A tryptophan lies at the centre of a helical surface on the target, a CZB domain-containing protein from Anoxybacillus. Leucine, isoleucine and valine side chains spread out beside it, and charged residues line the rim. The binder is a nanobody, altered in rounds, each starting from the best design so far. Every structure and every change in binding described here is computed, and none has been checked by experiment.

Target sequence: MIVGYETVRPEDVASHYQCRLGKWYFDEQTKKQLQGTPAYEKLNAPHERVHIAAKKAAEAYAKGDLKGAEAQLIELEQASIEVIRLIDELIEKVEKERTFETHLA

Starting nanobody: QVQLVESGGGLVQAGGSLRLSCAASGSVLIFYDVGWYRQAPGKQRDFLAVIAGNGDTDYADSVKGRFTISRDNAKNTAYLQMNSLKVEDTAVYYCAAELIFGNRRDYWGQGTQVTVSS

A model of the two together, with the target as the first chain:
């Protein structure tokens, strides 16, 4: 569905992921709707890990350090798993609240 | 699970305009990229436009300059503004939502018919 994923070069994958994640996380509408929710607040740490790993992977690729780039992509994957877990928690909480809100009306 | 309901379709004369709505329930659209697609009888489903969770947009060449995708997160609704409609725009229009990060499940609406008469 998302246009452009198939055209992302391997060396750009980490930067592309970090850009999308950061843009979403710091978007004012995201913050307005999710601020104060524990899982959203917990996202700060793994988001920073993704940012750092993406930066280091890009730096390693630029130097031709393929082993270093691979290590940073592994860290990126690990941090991304935690991001995904927290986003799933957020979605579940929001969906529970919308069901509960409907019953209260 | 997000549910999507399209509305705003109908019969319109060539050169006219319609605004389609994609109302979401059961979840909130800030977790999703939202896209619009269309399918004419006997043809494949065509991509038209996408709006990412962060607001970035992209369009198929065939509709650039005529169609505008937007979203109103307060109303939990995405829109497709269609201007300068042509007979070849006649199709069933679908909205779809894909989670921004994680399992990339697509959720689809039921579709709304748009018919453009000459």
């Amino acid at each position: 569905m998302i246009v452009g994923y198939e055209t992302v070069r391997p060396e750009d994958v980490a930067s592309h992921y970090q850009c999308r994640l950061g843009k979403w996380y710091f978007d004012e509408q995201t913050k307005k709707q999710l601020q104060g929710t524990p899982a959203y607040e917990k996202l700060n740490a793994p988001h920073e890990r993704v940012h750092i790993a993406a930066k280091k992977a890009a730096e390693a690729y630029a130097k031709g350090d393929l082993k270093g780039a691979e290590a940073q992509l592994i860290e990126l994957e690990q941090a991304s798993i935690e991001v995904i877990r927290l986003i799933d928690e957020l979605i579940e909480k929001v969906e529970k609240e919308r069901t509960f809100e409907t019953h209260l009306a | 699970q997000v549910q999507l309901v399209e509305s705003g379709g109908g019969l319109v004369q060539a050169g006219g305009s319609l605004r389609l709505s994609c109302a979401a329930s059961g979840s909130v659209l800030i977790f999703y990229d939202v896209g619009w697609y269309r399918q004419a009888p006997g043809k494949q489903r065509d991509f038209l436009a996408v709006i990412a969770g962060n607001g970035d947009t992209d369009y198929a060449d065939s509709v650039k300059g005529r169609f505008t995708i937007s979203r109103d997160n307060a109303k939990n609704t995405a829109y497709l503004q269609m201007n300068s409609l042509k007979v070849e725009d006649t199709a069933v229009y679908y909205c779809a939502a894909e989670l921004i990060f994680g399992n990339r499940r697509d959720y689809w609406g039921q579709g709304t018919q748009v018919t453009v008469s000459s």

Residues are numbered sequentially along each chain, not by an antibody scheme. At the start, the nanobody's first binding loop, CDR1, sets Phe31 against the target's Trp24, Leu34, Leu90, Ile91 and Val94, while its Asp33 forms a salt bridge with target Arg20. From CDR3, Ile100 and Phe101 also reach Trp24, and CDR2 lies against target Lys23.

The first round puts tyrosine in place of Phe31 and arginine in place of Tyr32, and predicted binding worsens greatly. The nanobody's Phe31 sat among nonpolar side chains, while its Tyr32 only grazed target Glu95. Burying a hydroxyl may be costly, but the variant cannot be placed reliably, so its contacts are unknown.

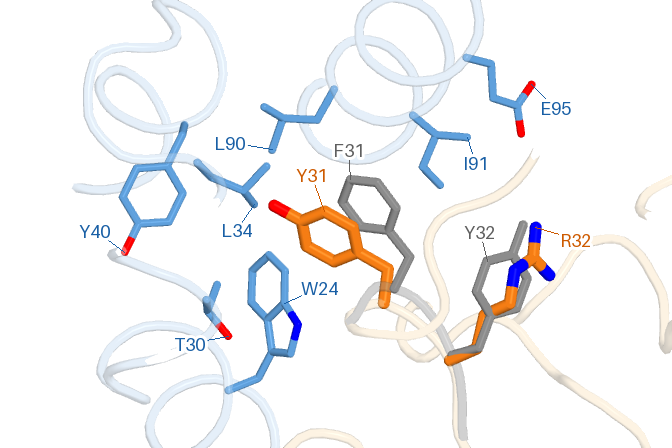
Tyrosine in place of Phe31 and arginine in place of Tyr32, laid onto the earlier pose, with old side chains gray, new ones orange and target residues, including Trp24, Leu90 and Glu95, blue. The close-ups each come from a single predicted structure, whose polar contacts are dashed; the text follows the consensus of the predictions, so the two can differ.

Substituting tryptophan in place of Phe31 and tyrosine in place of Gly102 reduces predicted affinity. Both mutations add bulk, one in the nonpolar patch and one where glycine just brushed target Ile84. Crowding is plausible, although no dependable pose emerges to show it. The starting design stays.

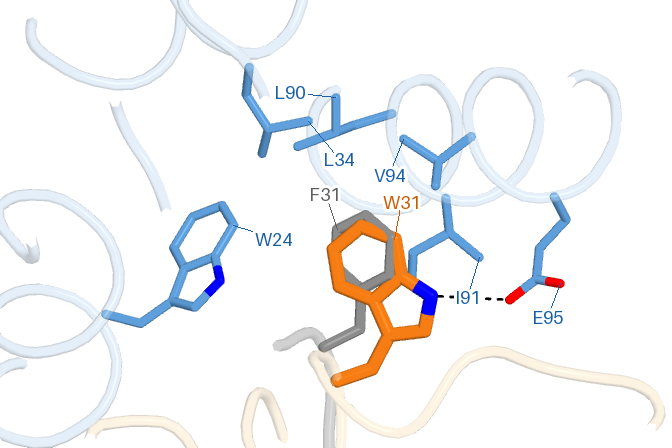
Tryptophan in place of Phe31, with target Trp24, Leu34, Leu90, Ile91 and Val94.

Glutamine in place of Ile30, with tyrosine in place of Phe101, makes modelled binding stronger. Ile30 lay against target Gln33 and Leu34 and made a backbone hydrogen bond to Trp24; glutamine instead hydrogen-bonds to Gln33. The ring at 101 moves from the target's Tyr17, Arg20, Leu21 and Trp24 toward Val83 and Ile84, keeping Ile87. The whole nanobody shifts, bringing its Asn54 against target Asp27 and its Asn76 into a hydrogen bond with target Arg98, while its Asp56 loses a salt bridge to target Lys23. Neither mutation can be credited alone, and both are carried forward.

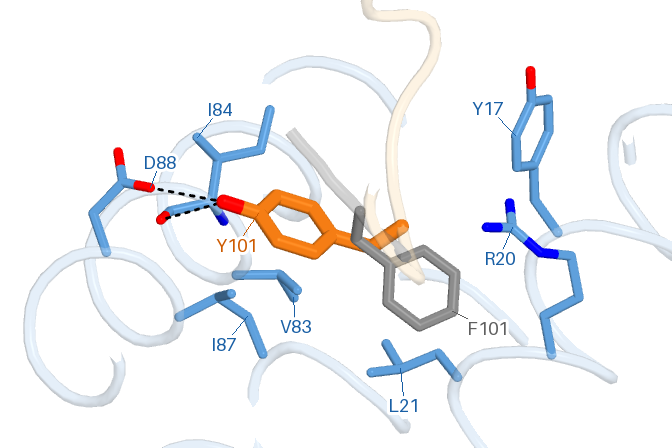
Tyrosine in place of Phe101, with target Tyr17, Leu21, Val83, Ile84 and Ile87.

As for leucine in place of Phe31 and alanine in place of Gly102, the nanobody is expected to bind far worse, and its position becomes uncertain. Its Gly102 had no lasting contact, whereas Phe31 met the target's Trp24, Leu90, Ile91 and Val94. Leucine is nonpolar too, but may be a poor replacement for a flat ring there.

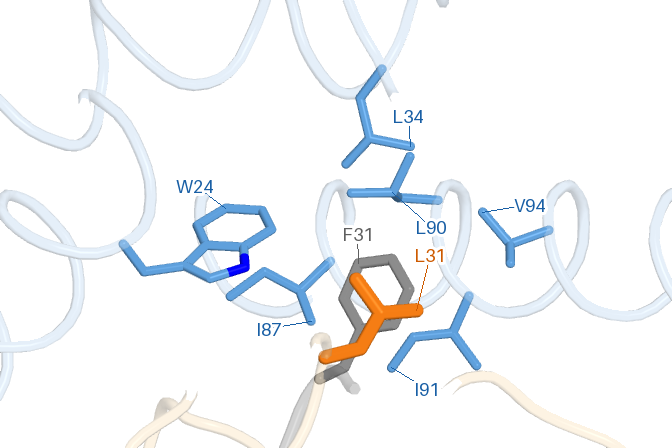
Leucine in place of Phe31, with target Trp24, Leu90, Ile91 and Val94.

Binding with arginine in place of Glu98 and valine in place of Ile100 is predicted to worsen sharply. The first mutation reverses a charge that was paired with target Arg20, and the second shortens a side chain resting on target Trp24. Either could matter, and there is no trustworthy structure to separate them.

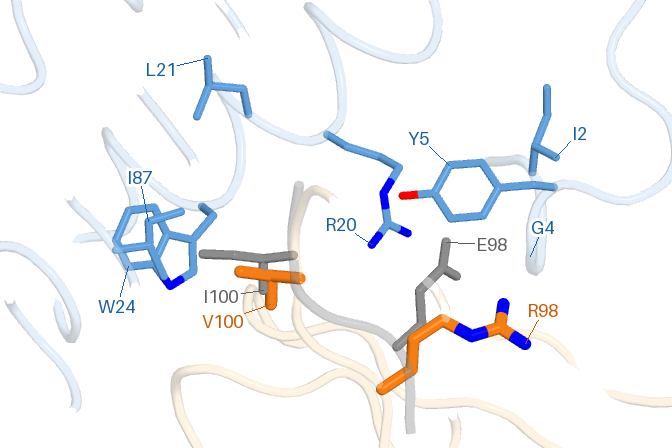
Valine in place of Ile100 and arginine in place of Glu98, with target Ile2, Arg20 and Trp24.

The substitution of alanine in place of Val28 and methionine in place of Gln30 enhances computed affinity. Alanine largely gives up valine's contact with target Val94 and Glu95. Methionine lies along target Gln33 and Leu34 and restores the backbone hydrogen bond to Trp24, suggesting that a long, flexible, nonpolar chain suits this edge. Elsewhere the nanobody gains contact with the target's Ile2, Gly4 and Tyr5 and loses the hydrogen bond to target Arg98. This becomes the best design so far.

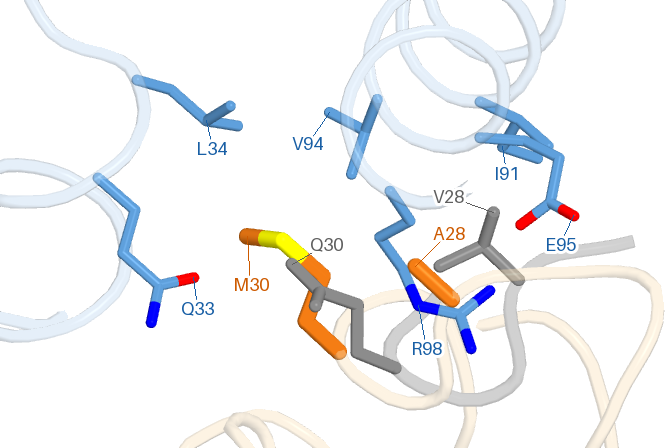
Methionine in place of Gln30 and alanine in place of Val28, with target Gln33, Leu34, Val94 and Glu95.

Threonine in place of Met30, with alanine in place of Gly102, makes predicted binding much weaker. Threonine keeps the backbone hydrogen bond to target Trp24 and also bonds through its side chain, but no longer covers Gln33 and Leu34. Alanine finds no steady partner, and the nanobody shifts, losing contacts near the target's N-terminus. Added hydrogen bonding apparently does not repay what is lost.

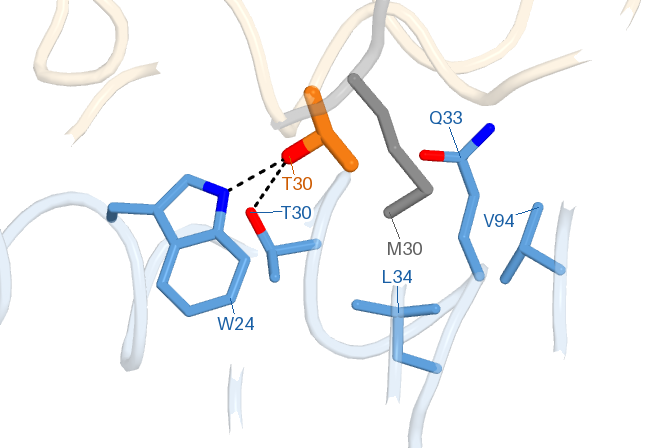
Threonine in place of Met30, with target Trp24, Gln33 and Leu34.

With serine in place of Asp33 and glutamine in place of Glu98, the nanobody ends up binding worse in the prediction. Both acids formed salt bridges with target Arg20, and the glutamate also held Met1 and Ile2. Their neutral replacements hardly reach the target, so lost charge pairing is a likely cause.

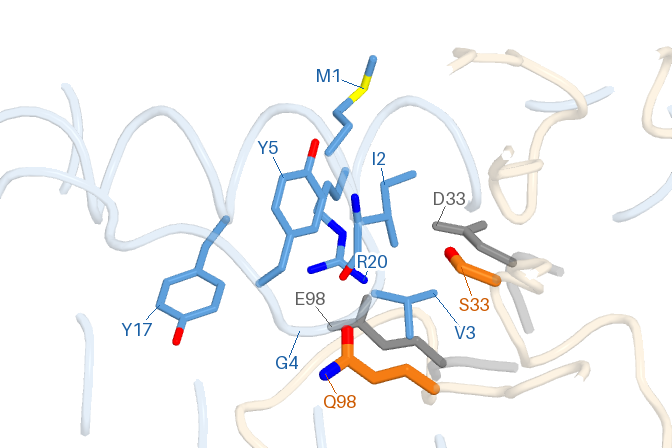
Glutamine in place of Glu98 and serine in place of Asp33, with target Met1, Ile2 and Arg20.

Modelled binding with tyrosine in place of Phe31 and methionine in place of Ile100 worsens greatly. Both original side chains leaned on target Trp24, so this round disturbs two of that ring's partners at once. The variant has no reliable pose from which to read new contacts.

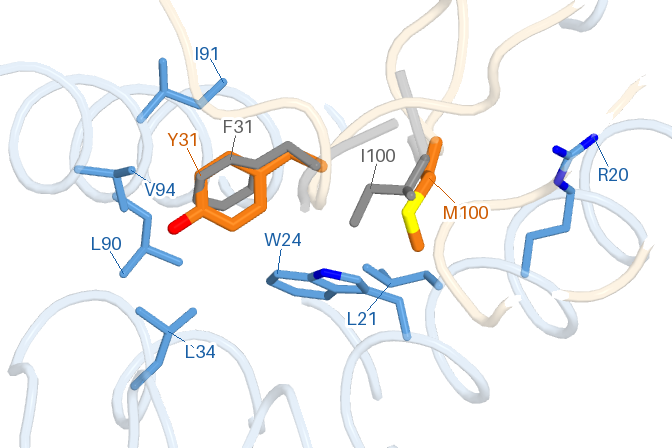
Tyrosine in place of Phe31 and methionine in place of Ile100, with target Arg20, Trp24 and Ile91.

Introducing tryptophan in place of both Phe31 and Gly102 reduces predicted affinity severely. Glycine made only glancing contact with target Tyr17, and a large indole there could obstruct the approach or reshape the loop, while the other indole must fit the space phenylalanine occupied. This is conjecture, since the variant's placement is unresolved.

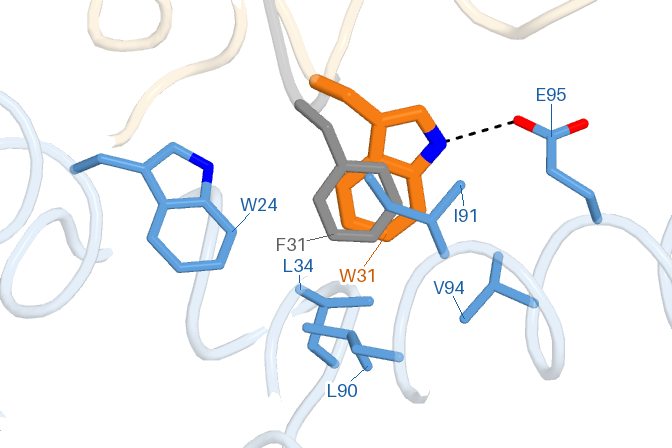
Tryptophan in place of Phe31, with target Trp24, Leu90, Val94 and Glu95.

Alanine in place of Gly53, with arginine in place of Glu98, makes computed binding stronger. The added methyl group turns a slight touch on target Trp24 into real packing. The nanobody's new arginine only skims target Arg20, and the glutamate's salt bridge is lost along with contacts at the target's N-terminus. Better coverage of Trp24 may outweigh these losses, though the two effects are not isolated. The same arginine accompanied valine at 100 in the fifth round, which now casts suspicion on the valine. Both mutations are kept.

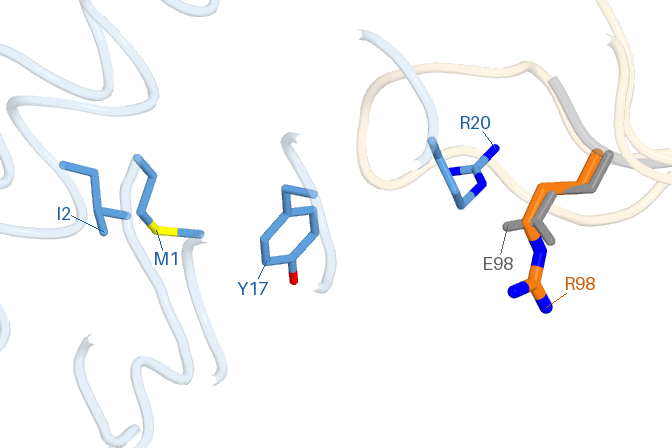
Arginine in place of Glu98, with target Met1, Ile2, Tyr17 and Arg20.

As for glycine in place of Phe31 and leucine in place of Tyr101, the nanobody is expected to bind far worse. One ring is removed from beside target Trp24, and another from the target's Leu21, Ile84 and Ile87. No convincing complex results, presumably because so much nonpolar contact is taken away.

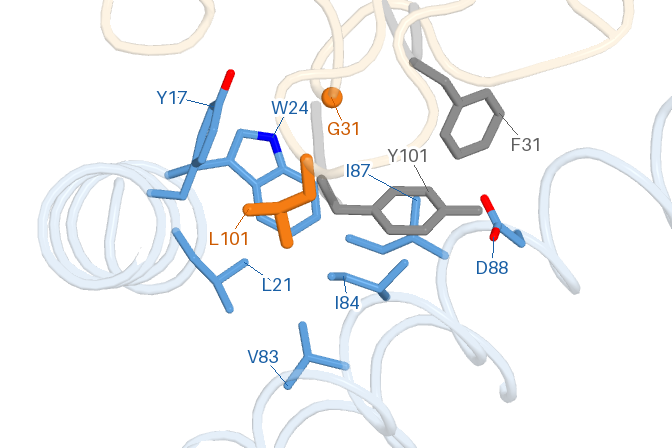
Leucine in place of Tyr101 and glycine in place of Phe31, with target Leu21, Trp24, Ile84 and Ile87.

Binding with methionine in place of both Phe31 and Ile100 is predicted to fall steeply. Met31 retains the target's Trp24, Leu90 and Ile91 but misses Val94. Met100 stays on Trp24 and, as the pose shifts, makes a backbone hydrogen bond to target Arg20 while the nanobody's Leu99 loses one. With such similar partners, the cost may lie in replacing stiffer, shaped side chains with flexible ones.

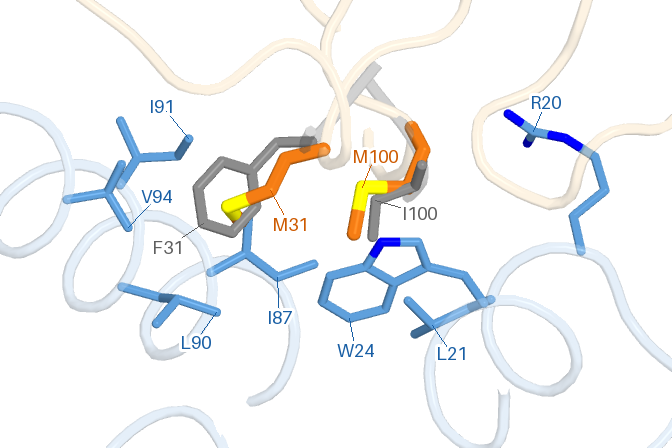
Methionine in place of Phe31 and Ile100, with target Arg20, Trp24, Leu90 and Val94.

The substitution of glycine in place of Ser27 and tryptophan in place of Phe31 reduces modelled affinity. Position 27 scarcely meets the target either way. The indole keeps phenylalanine's partners, adds target Leu34 and hydrogen-bonds to Glu95, but the nanobody's Met30 loses its hold on Trp24, Gln33 and Leu34. The larger ring seems to gain contacts at its neighbour's expense.

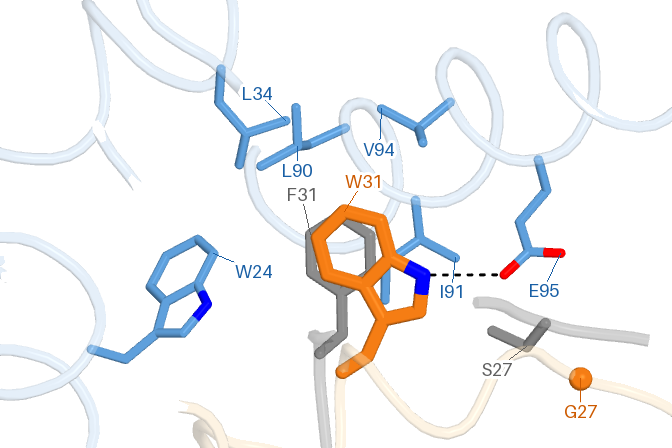
Tryptophan in place of Phe31 and glycine in place of Ser27, with target Trp24, Leu34 and Glu95.

Serine in place of Asn54, with tyrosine in place of the nanobody's Arg98, makes predicted binding weaker. Asparagine spanned target Lys23 and Asp27, whereas the shorter serine reaches only Lys23. Tyrosine finds target Tyr5, and the nanobody's Met30 adds target Thr30, but these gains appear not to compensate.

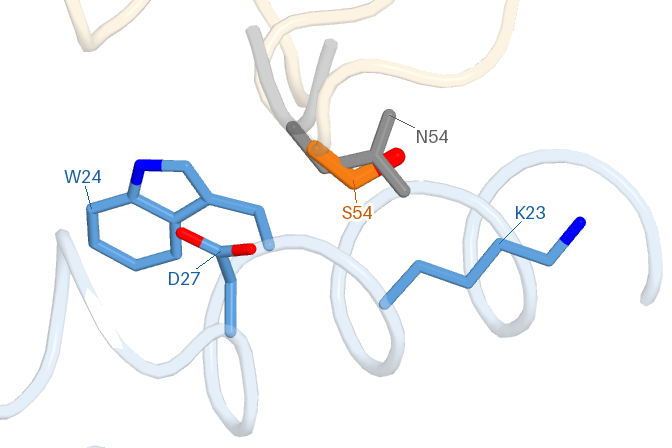
Serine in place of Asn54, with target Lys23, Trp24 and Asp27.

With methionine in place of Ile100 and tryptophan in place of Tyr101, the nanobody ends up with far worse computed binding. Methionine still meets target Trp24, and tryptophan still covers Leu21, Ile84 and Ile87. The backbone hydrogen bond to target Arg20 again passes from position 99 to 100, and the nanobody's Asn54 moves from target Asp27 to Trp24. These modest changes do not explain so large a loss.

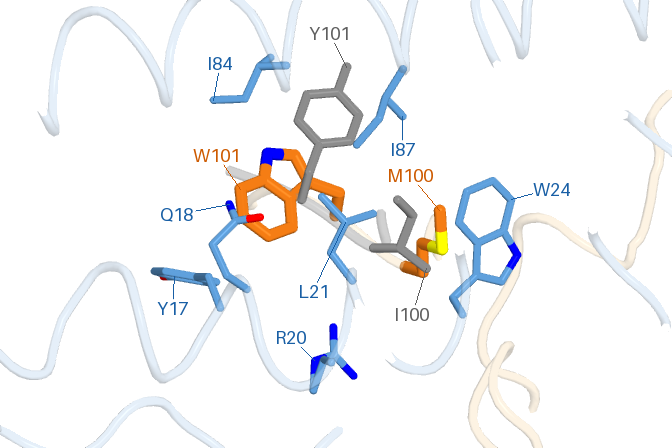
Tryptophan in place of Tyr101 and methionine in place of Ile100, with target Leu21, Trp24, Ile84 and Ile87.

Predicted binding with serine in place of Met30 and tyrosine in place of Asp33 worsens greatly. Serine is probably too short to cover target Gln33 and Leu34, and tyrosine lacks the charge that paired with Arg20. The variant cannot be positioned with any certainty, so this reading rests on the old contacts.

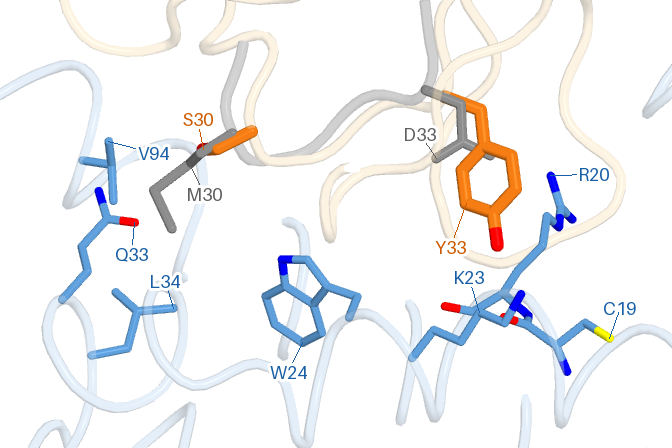
Serine in place of Met30 and tyrosine in place of Asp33, with target Arg20, Trp24, Gln33 and Leu34.

Putting glycine in place of Asp33 and valine in place of Ile100 sharply reduces expected affinity. The salt bridge to target Arg20 disappears and the pose shifts. Valine still touches target Trp24, although with one carbon fewer it may fill the space less well.

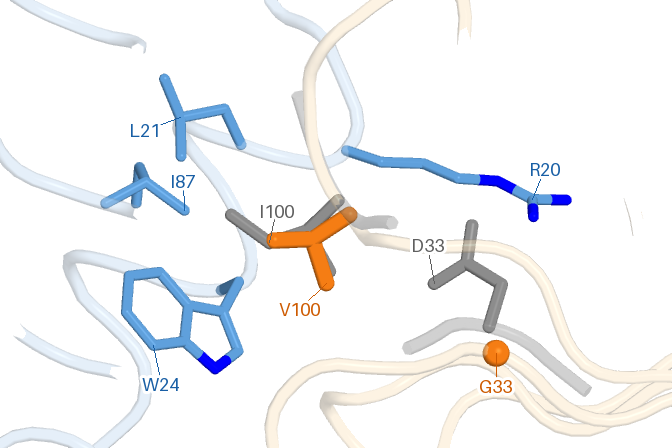
Valine in place of Ile100 and glycine in place of Asp33, with target Arg20, Leu21, Trp24 and Ile87.

Phenylalanine in place of Leu99, with glycine in place of Tyr101, makes modelled binding much weaker. Phenylalanine preserves the backbone hydrogen bond to target Arg20 and adds contact with Ile87 and Ile91. Glycine, however, abandons the target's Leu21, Ile84 and Ile87 and merely brushes Tyr17. A ring added nearby apparently cannot stand in for the one removed.

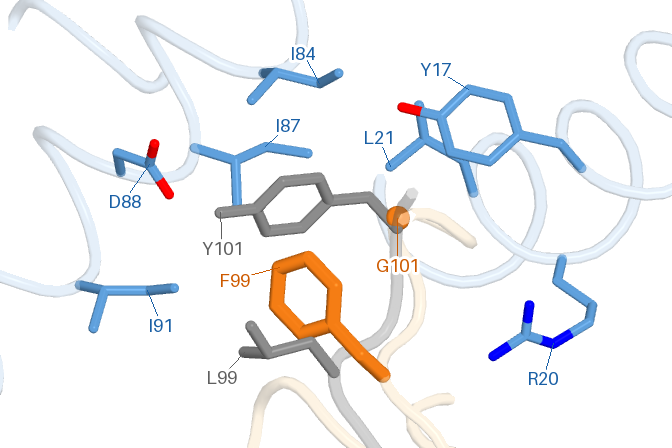
Glycine in place of Tyr101 and phenylalanine in place of Leu99, with target Leu21, Ile84, Ile87 and Ile91.

The best design overall comes from the eleventh round and is predicted to bind far better than the starting nanobody. It carries alanine in place of Val28, methionine in place of Ile30, alanine in place of Gly53, arginine in place of Glu98 and tyrosine in place of Phe101.

Final nanobody: QVQLVESGGGLVQAGGSLRLSCAASGSALMFYDVGWYRQAPGKQRDFLAVIAANGDTDYADSVKGRFTISRDNAKNTAYLQMNSLKVEDTAVYYCAARLIYGNRRDYWGQGTQVTVSS

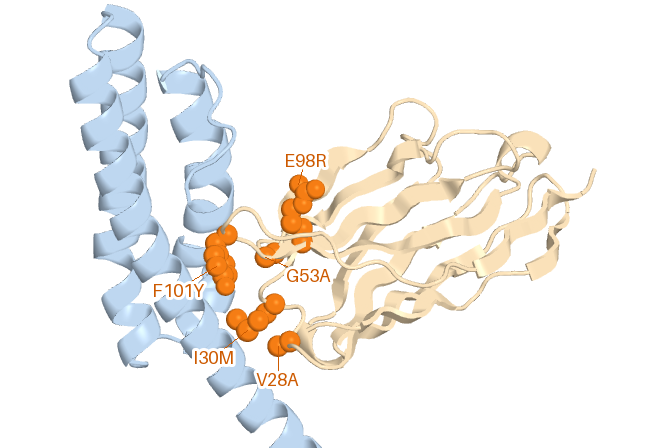
The whole final complex, with the target pale blue, the nanobody pale orange and the side chains that differ from the start as orange spheres.

The predictions favor a binder that surrounds the target's Trp24 with closely fitting nonpolar groups: phenylalanine at 31, isoleucine at 100 and a small alanine at 53. They favor methionine at 30 to lie along target Gln33 and Leu34, and tyrosine at 101 to cover target Leu21, Ile84 and Ile87. Around this core, the binder's Asp33, Asp56 and Arg104 pair with the target's Arg20, Lys23 and Asp88 respectively, and the binder's Asn54 spans target Lys23 and Asp27. An acid at binder position 98 and contact with the target's N-terminus appear dispensable.

Because the mutations come in pairs, the case for any single position is an inference, firmest where several rounds agree. Every variant that replaces the binder's Phe31, Asp33, Ile100 or Gly102 is predicted to bind worse, even when the replacement is conservative. The predictions also argue against a short polar side chain at 30 and against exchanging the tyrosine at 101 for leucine, glycine or tryptophan. On this surface they favor preserving the fit around the target's tryptophan over adding bulk or hydrogen bonds that disturb it.